Student: The surface this nanobody covers is a mostly helical patch of a TIGR03792 family protein from Erysipelotrichales, with some strand residues alongside.

The target sequence: MYKTYQHPQLLEILTYEVDEEYRKEYLKMDHEVWSLGESKFPGYIGKDTWISKTYPNQITHIIYWESKAAWDSIPESVIHRLHAEADQRVPKDKIKRICAYHLENELQKIIEYRNDCQLYDADDEKDC

The starting nanobody, numbered sequentially rather than by an antibody scheme: QVQLQESGGGLVQPGGSLRLSCAASGSSISRYPIGWYRQAPGKQREPVAISYTNGDTEYAEPVKGRFTISRDNAQNKVYLQMNSLKPEDTAVYYCWLFRHALNYESWGQGTQVTVSS

Structure prediction before any mutation:
């Protein structure tokens, strides 16, 4: 039996590679700059952050928005300031973007329960 | 994936002018905010001028009235006209394309501007 949801209408999926020496500061910066900065705007729902146990430099964010329009409504000057603040904490050249993807429009969530644990390999990472 | 290449830097005397160019490939610049940043030796990178997709521009206070950012969408280029240059403008200048949507951030490799007598 599937449990379905009509909300959110946008998932933003971002995977970055950050050298281990910057990982703790990256996570703190991401919360304090990006998560808190974006959460002030209508339509932000939340964010899940995943860290690979096997490849701990790889960090995946899944960001939930009510709609693409809500996500697009953040003024570009605000986005610029968030980027500038983030760069001051962890310079952009220390963050390699692996994947960036939007899943949007009339989304339906299906929830299944899993009873096993898997180790992830870097070769299993999706290219977006 | 947008690739950026800066050019037009060089050595110039105080009071002189330079025009920096940023050539983009891989996508149209008309879809992105794009700007110029600079980094002087031993200093953090700082914004200089930003051009937003709606036509608005912003300038850092030290360059207001002296620098002008512009776009040429047909050639897919962004320019920084730098007039009345001062020694404190000496830096590597970077073109930076950014947007939170899909987190498109691209840097060029930079072009050196040196203002000295």
């Amino acid at each position: 039996m599937y449990k379905t949801y009509q909300h959110p209408q946008l998932l933003e999926i971002l995977t970055y590679e950050v050298d281990e020496e910057y990982r703790k500061e990256y996570l703190k910066m991401d919360h304090e700059v990006w998560s808190l900065g974006e959460s002030k705007f209508p339509g932000y729902i939340g964010k899940d952050t995943w860290i690979s146990k096997t490849y701990p430099n790889q960090i995946t964010h899944i960001i939930y928005w009510e709609s693409k329009a809500a996500w697009d409504s953040i003024p570009e000057s605000v986005i610029h300031r968030l980027h500038a603040e983030a760069d001051q904490r962890v310079p952009k050249d220390k963050i390699k973007r692996i994947c960036a993807y939007h899943l949007e429009n009339e989304l339906q969530k299906i929830i299944e329960y899993r009873n096993d644990c898997q180790l992830y390999d870097a070769d299993d990472e999706k290219d977006c | 994936q947008v690739q950026l290449q800066e050019s037009g830097g060089g050595l110039v005397q105080p009071g002189g002018s330079l025009r920096l160019s940023c050539a983009a490939s891989g996508s149209s610049i008309s879809r992105y905010p794009i700007g110029w940043y600079r980094q002087a030796p031993g200093k953090q990178r700082e914004p200089v001028a930003i051009s937003y997709t709606n036509g608005d521009t912003e300038y850092a206070e030290p360059v207001k009235g002296r620098f002008t950012i512009s776009r040429d969408n047909a050639q897919n280029k962004v320019y920084l006209q730098m007039n009345s240059l001062k020694p404190e403008d000496t830096a590597v200048y970077y073109c930076w394309l950014f947007r939170h949507a899909l987190n498109y951030e691209s840097w060029g490799q930079g072009t050196q501007v040196t203002v000295s007598s």

What does that surface offer?

Tutor: The target's helices present acidic E38, E76 and D87 among W71, I79, H80 and H83. All structures and outcomes here are predicted, not measured, and real binding may differ.

Student: The first round is I50T/Y52T/N54Y, in CDR2. Binder I50 rests on target H80, Y52 lies against target E76 and S77, and N54 grazes E76. What happens?

Tutor: The combination is predicted to weaken binding, and no reliable pose emerges. Two small threonines may cover the helix poorly, but the three effects cannot be separated.

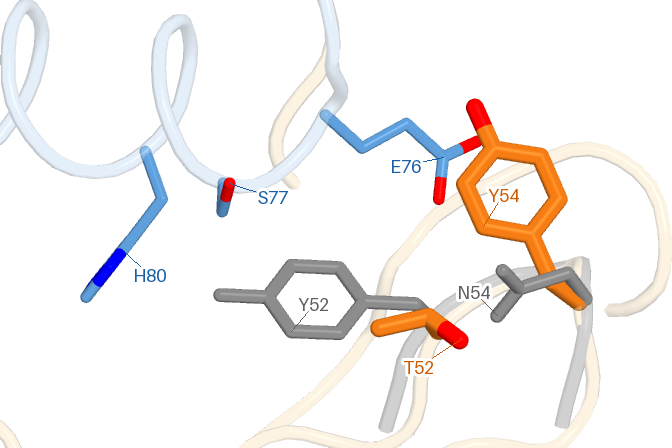
N54Y and Y52T, overlaid on the earlier pose near target E76, S77 and H80, with old side chains gray, new ones orange and target residues blue. The close-ups each come from a single predicted structure, whose polar contacts are dashed; a bond that most other predictions lack is treated as absent in the text.

Student: What about T53S/H100G? Binder T53 packs against target E76 and hydrogen-bonds to it, including through the backbone. H100, in CDR3, hydrogen-bonds to target E38 and W71 and touches I79.

Tutor: It comes out behind in the prediction, its placement uncertain. Glycine cannot replace histidine's side-chain contacts, though the serine could also be responsible.

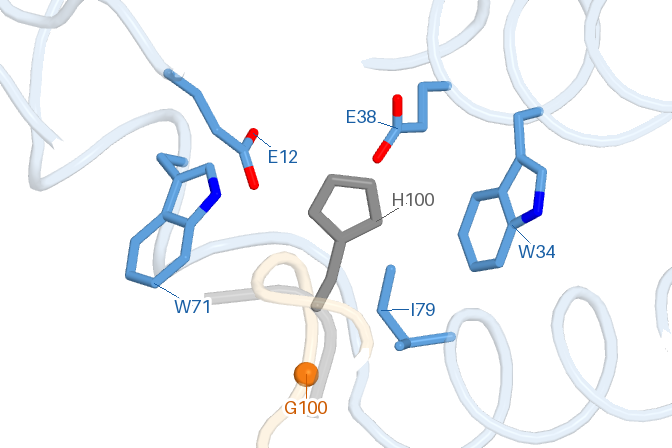
H100G beside target E38, W71 and I79.

Student: And T53S alone, at that same contact with target E76?

Tutor: This too is expected to be a weaker binder, without a dependable pose. Serine keeps the hydroxyl, so threonine's methyl probably matters, for packing or for orienting the hydrogen bond.

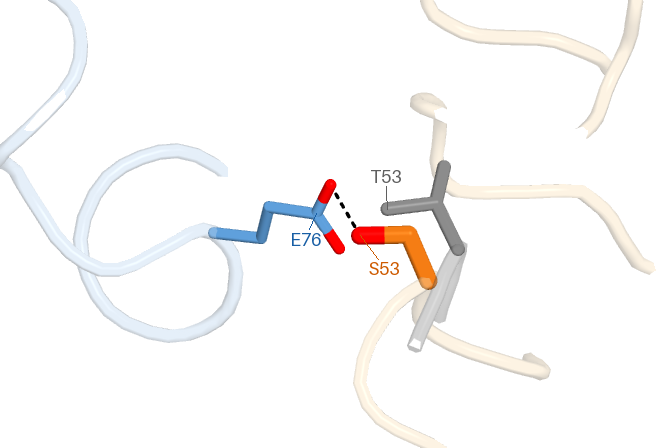
T53S beside target E76.

Student: Next is Y52S/N103W/Y104T. Binder Y52 covers target E76 and S77, while in CDR3, N103 meets target Y16 and Y104 just brushes R97.

Tutor: The starting design stays ahead in the prediction, and the variant cannot be placed with confidence. Losing the ring at 52 or crowding 103 could each contribute.

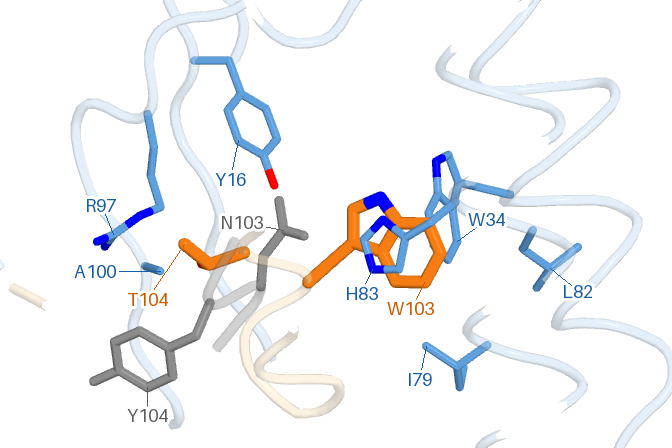
N103W and Y104T overlaid on the earlier pose, near target Y16, W34 and R97.

Student: How does P33M fare? That CDR1 proline sits against target E76.

Tutor: It is predicted to strengthen binding and becomes the current lead. Methionine reaches target I79 and H80 as well as E76, so a longer nonpolar chain seems to cover this helix better. The pose shifts: binder P47 meets target A84 and N103 gains a backbone hydrogen bond with target R97, while binder F98 leaves H80 and H100 loses its bond to W71.

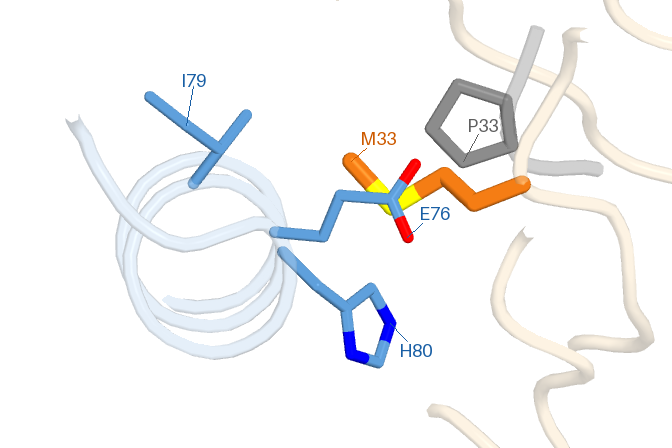
P33M with target E76, I79 and H80.

Student: With M33 in place, what does T53P do to a position that hydrogen-bonds to target E76?

Tutor: Predicted binding weakens sharply, and no trustworthy pose remains. Proline has neither a hydroxyl nor a backbone NH, so it probably cannot hold the glutamate as threonine does.

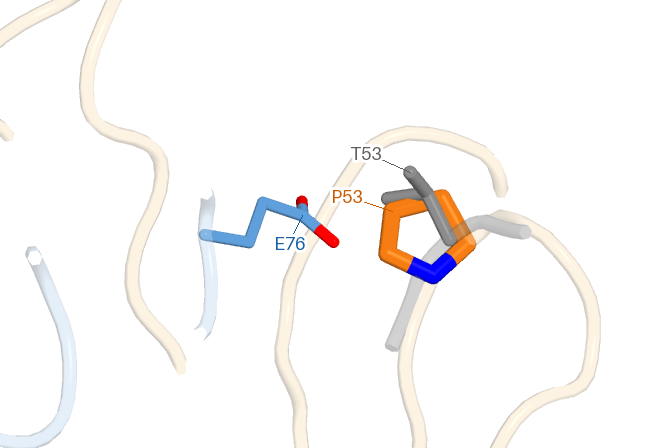
T53P overlaid on the earlier pose beside target E76.

Student: Then I50A/N103H. Binder I50 contacts target H80, and N103 now hydrogen-bonds to target E12 and R97 and touches W71.

Tutor: The pair comes out ahead in the prediction and is carried forward. Alanine hardly reaches H80, but histidine hydrogen-bonds to target E12 and Y16 and lies against L14 and A100. Binder Q44 also meets target Q88. A better fit on the strands or less crowding at the helix might explain the gain.

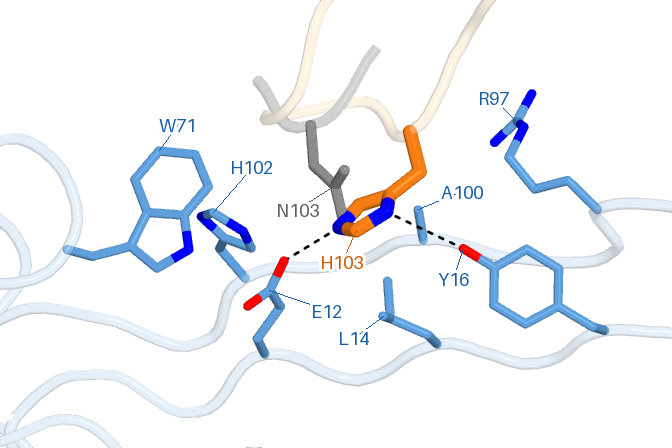
N103H among target E12, L14, Y16, R97 and A100.

Student: What of M33P/T53S/H103N? Binder M33 spans target E76, I79 and H80, T53 holds E76, and H103 has those strand contacts.

Tutor: It is expected to be a much weaker binder, with no clear pose. Proline at 33 and serine at 53 each fared worse in single comparisons, so the asparagine need not be to blame.

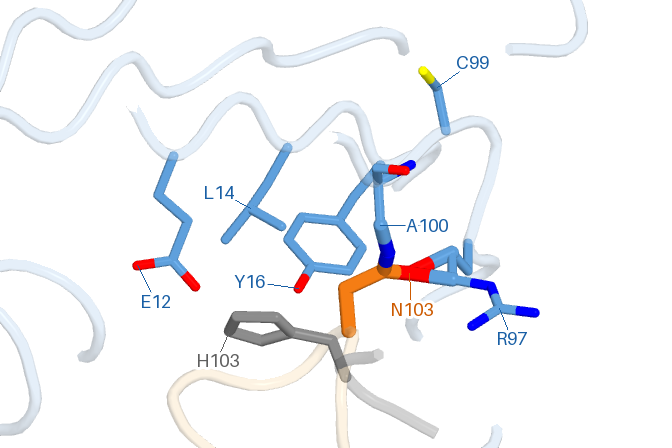
H103N near target E12, L14, Y16 and A100.

Student: And H103G by itself, where the histidine bonds to target E12 and Y16 and touches L14 and A100?

Tutor: That falls behind the current lead in the prediction. Glycine only skims target R97, and binder Y37 stops packing against target H80. Position 103 apparently benefits from a side chain that reaches the strands.

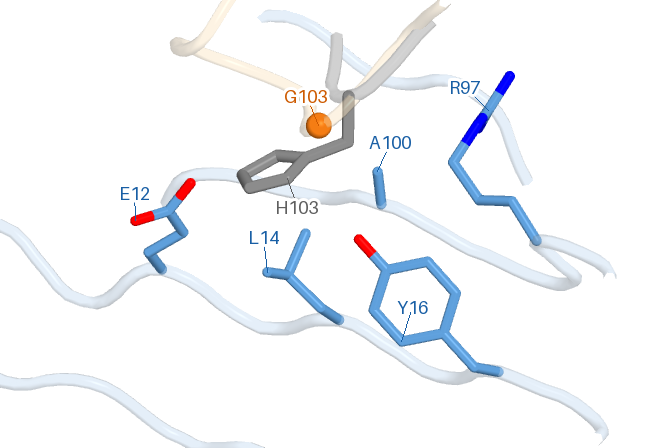
H103G with target E12, L14, Y16, R97 and A100.

Student: Now M33F/H100R. Binder M33 lies across target E76, I79 and H80, and H100 hydrogen-bonds to target E38 while touching W71 and I79.

Tutor: Together they are predicted to strengthen binding, giving a new current lead. Arginine forms a salt bridge with E38, bonds to the backbone of W71 and still rests on W71 and I79. Phenylalanine keeps E76 and I79 but not H80. Binder L102 also settles on target A100 and Y101, while H103 trades its bond to target E12 for contact with W34. The charge pairing is a plausible cause, though neither mutation is isolated.

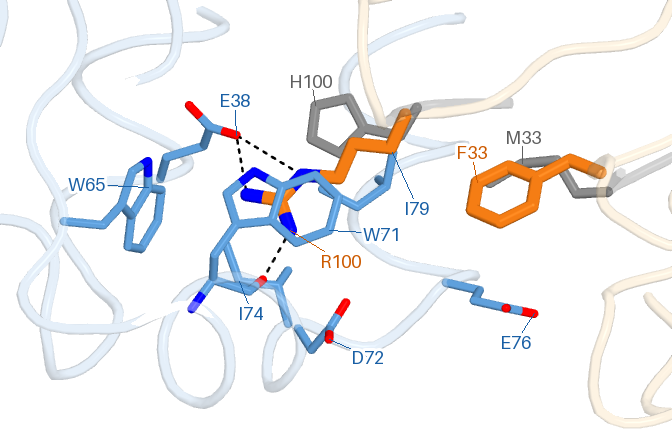
H100R and M33F with target E38, W71, E76 and I79.

Student: What about T53Q/A101T/L102I? Binder T53 holds target E76, A101 touches target W71, and L102 packs against target A100 and Y101, with a backbone bond to R97.

Tutor: A weaker binder is expected. Glutamine keeps only the backbone bond to E76, threonine still touches W71, and isoleucine barely reaches R97 and A100. Binder Y37 also loses a hydrogen bond to target H83. The thinner contacts at 53 and 102 are likely contributors.

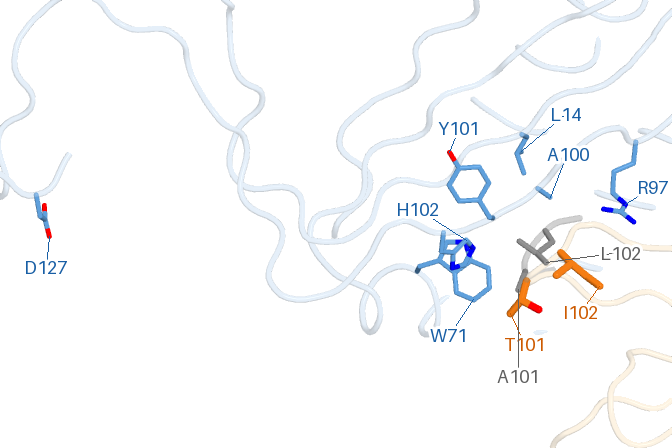
L102I and A101T near target W71, R97, A100 and Y101.

Student: Then comes R31S/Y52M. Binder R31, in CDR1, has no lasting target contact, whereas Y52 now covers target E76, S77 and H80 and hydrogen-bonds to H80.

Tutor: This round comes out behind in the prediction. Serine makes no stable contact either, and methionine keeps E76 and S77 but loses H80. Binder F33 also slips off target I79. Losing tyrosine's ring and hydroxyl is the likelier cause, though a charge effect at 31 remains possible.

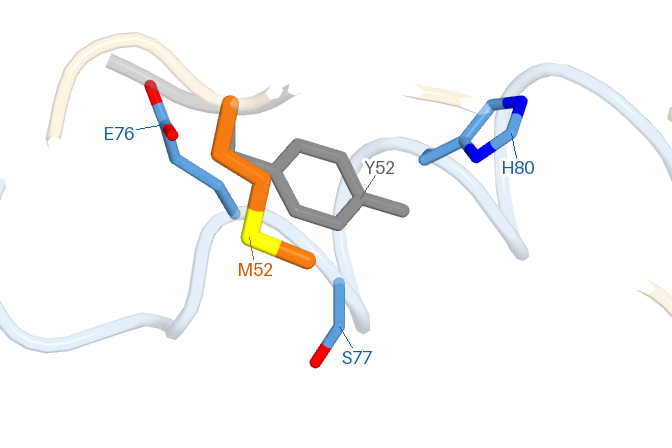
Y52M with target E76, S77 and H80.

Student: How about F33Y/R99W/L102V? Binder F33 sits on target E76 and I79, R99 in CDR3 forms a salt bridge with target E125, and L102 lies on target A100 and Y101.

Tutor: These are predicted to weaken binding greatly. Tyrosine keeps the same partners, but tryptophan replaces the salt bridge with packing against target D124 and E125. Valine keeps the backbone bond to target R97, yet moves to E125, K126 and D127. Nonpolar groups probably suit that charged tail poorly, and binder Y37 and P47 lose contacts on the target helix too.

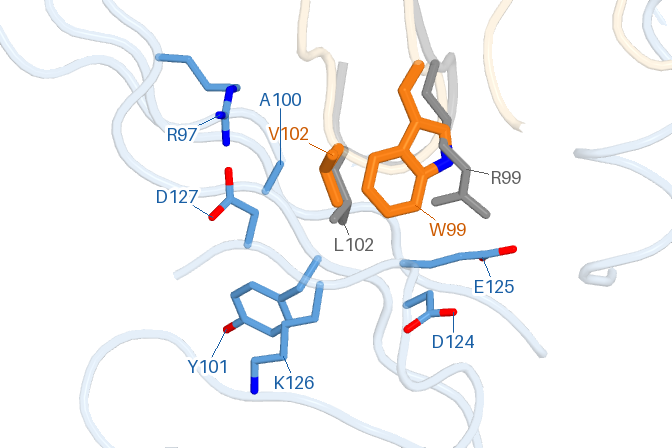
L102V and R99W near target A100, Y101 and the D124 to D127 stretch.

Student: Next, F33M/A101L/H103N. Binder F33 contacts target E76 and I79, A101 touches target W71, and H103 rests on target L14 and W34.

Tutor: This is expected to be a stronger binder and takes over as the current lead. Methionine regains target H80, leucine reaches target H102 as well as W71, and asparagine touches L14 and hydrogen-bonds to Y16. Broader nonpolar contact may help, but the credit cannot be divided.

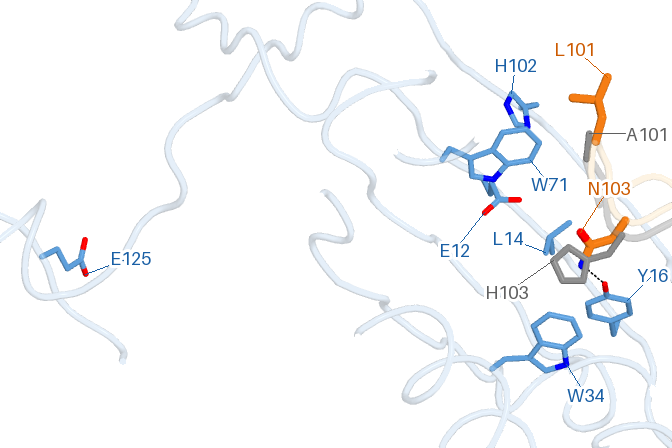
H103N and A101L with target L14, Y16, W71 and H102.

Student: And T53E/L102F/Y104P? Binder T53 still holds target E76, L102 contacts target R97, A100 and Y101, and Y104 grazes R97.

Tutor: It lands far behind in the prediction, with no credible pose. A glutamate facing E76 should be repelled, and the bulkier ring or the proline might distort CDR3.

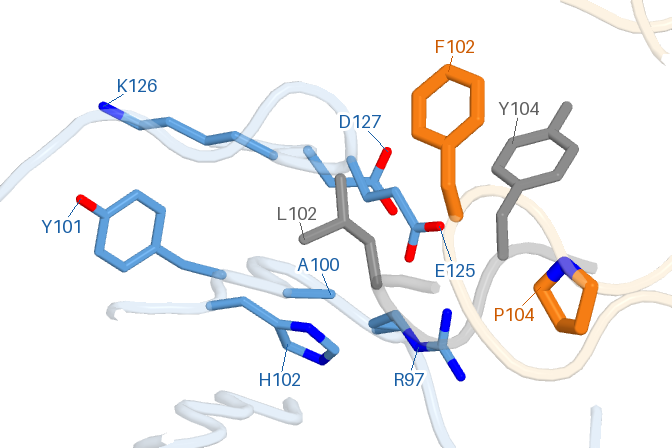
L102F and Y104P near target R97, A100 and Y101.

Student: What does A50L/R100F do? Binder A50 scarcely touches target H80, while R100 pairs with target E38 and contacts W71 and I79.

Tutor: Much weaker binding is predicted, and the pose is unresolved. Phenylalanine cannot form the salt bridge. Leucine might crowd the helix, although the starting design accommodates the similarly sized isoleucine.

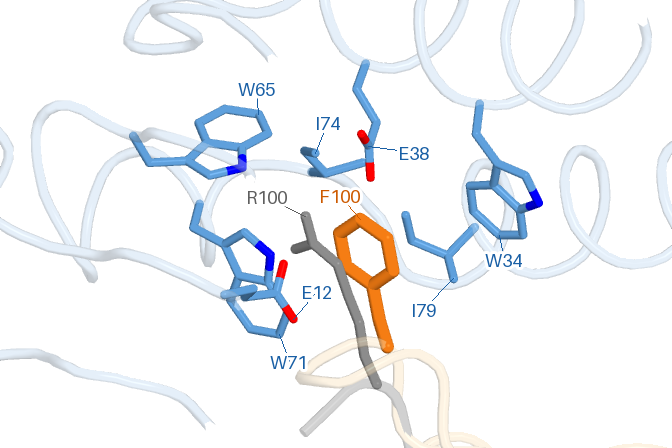
R100F near target E38, W71 and I79.

Student: Which design is best overall?

Tutor: The one from round fourteen, carrying P33M/I50A/H100R/A101L relative to the start. It is predicted to bind far better than the starting design, with moderate confidence in the interface.

Its sequence: QVQLQESGGGLVQPGGSLRLSCAASGSSISRYMIGWYRQAPGKQREPVAASYTNGDTEYAEPVKGRFTISRDNAQNKVYLQMNSLKPEDTAVYYCWLFRRLLNYESWGQGTQVTVSS

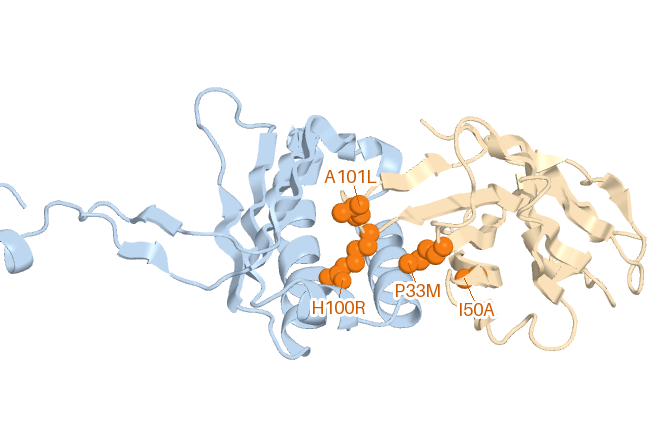
The final complex, with the target pale blue, the binder pale orange and side chains that differ from the start as orange spheres.

Student: So what does this target want from a binder?

Tutor: Along the target's E76 to H80 stretch, the predictions favor a sizeable nonpolar side chain such as methionine at binder 33, tyrosine at 52 and threonine at 53. Alanine suffices at 50.

In CDR3, they favor arginine at 100, pairing with target E38 and lying against W71 and I79. Leucines fit at 101 and 102, with asparagine or histidine at 103 to reach the strands. Much of that evidence comes from combined mutations.

Unvaried binder residues complete the modelled interface: Y37, W96 and F98 around target H83, and R45 and E105 in salt bridges with target D87 and K92.

The predictions argue most directly against serine or proline at 53, proline at 33 and glycine at 103. Less certainly, they discourage removing the tyrosine at 52, replacing L102, or putting aromatic rings in place of the arginines that face the target's acids.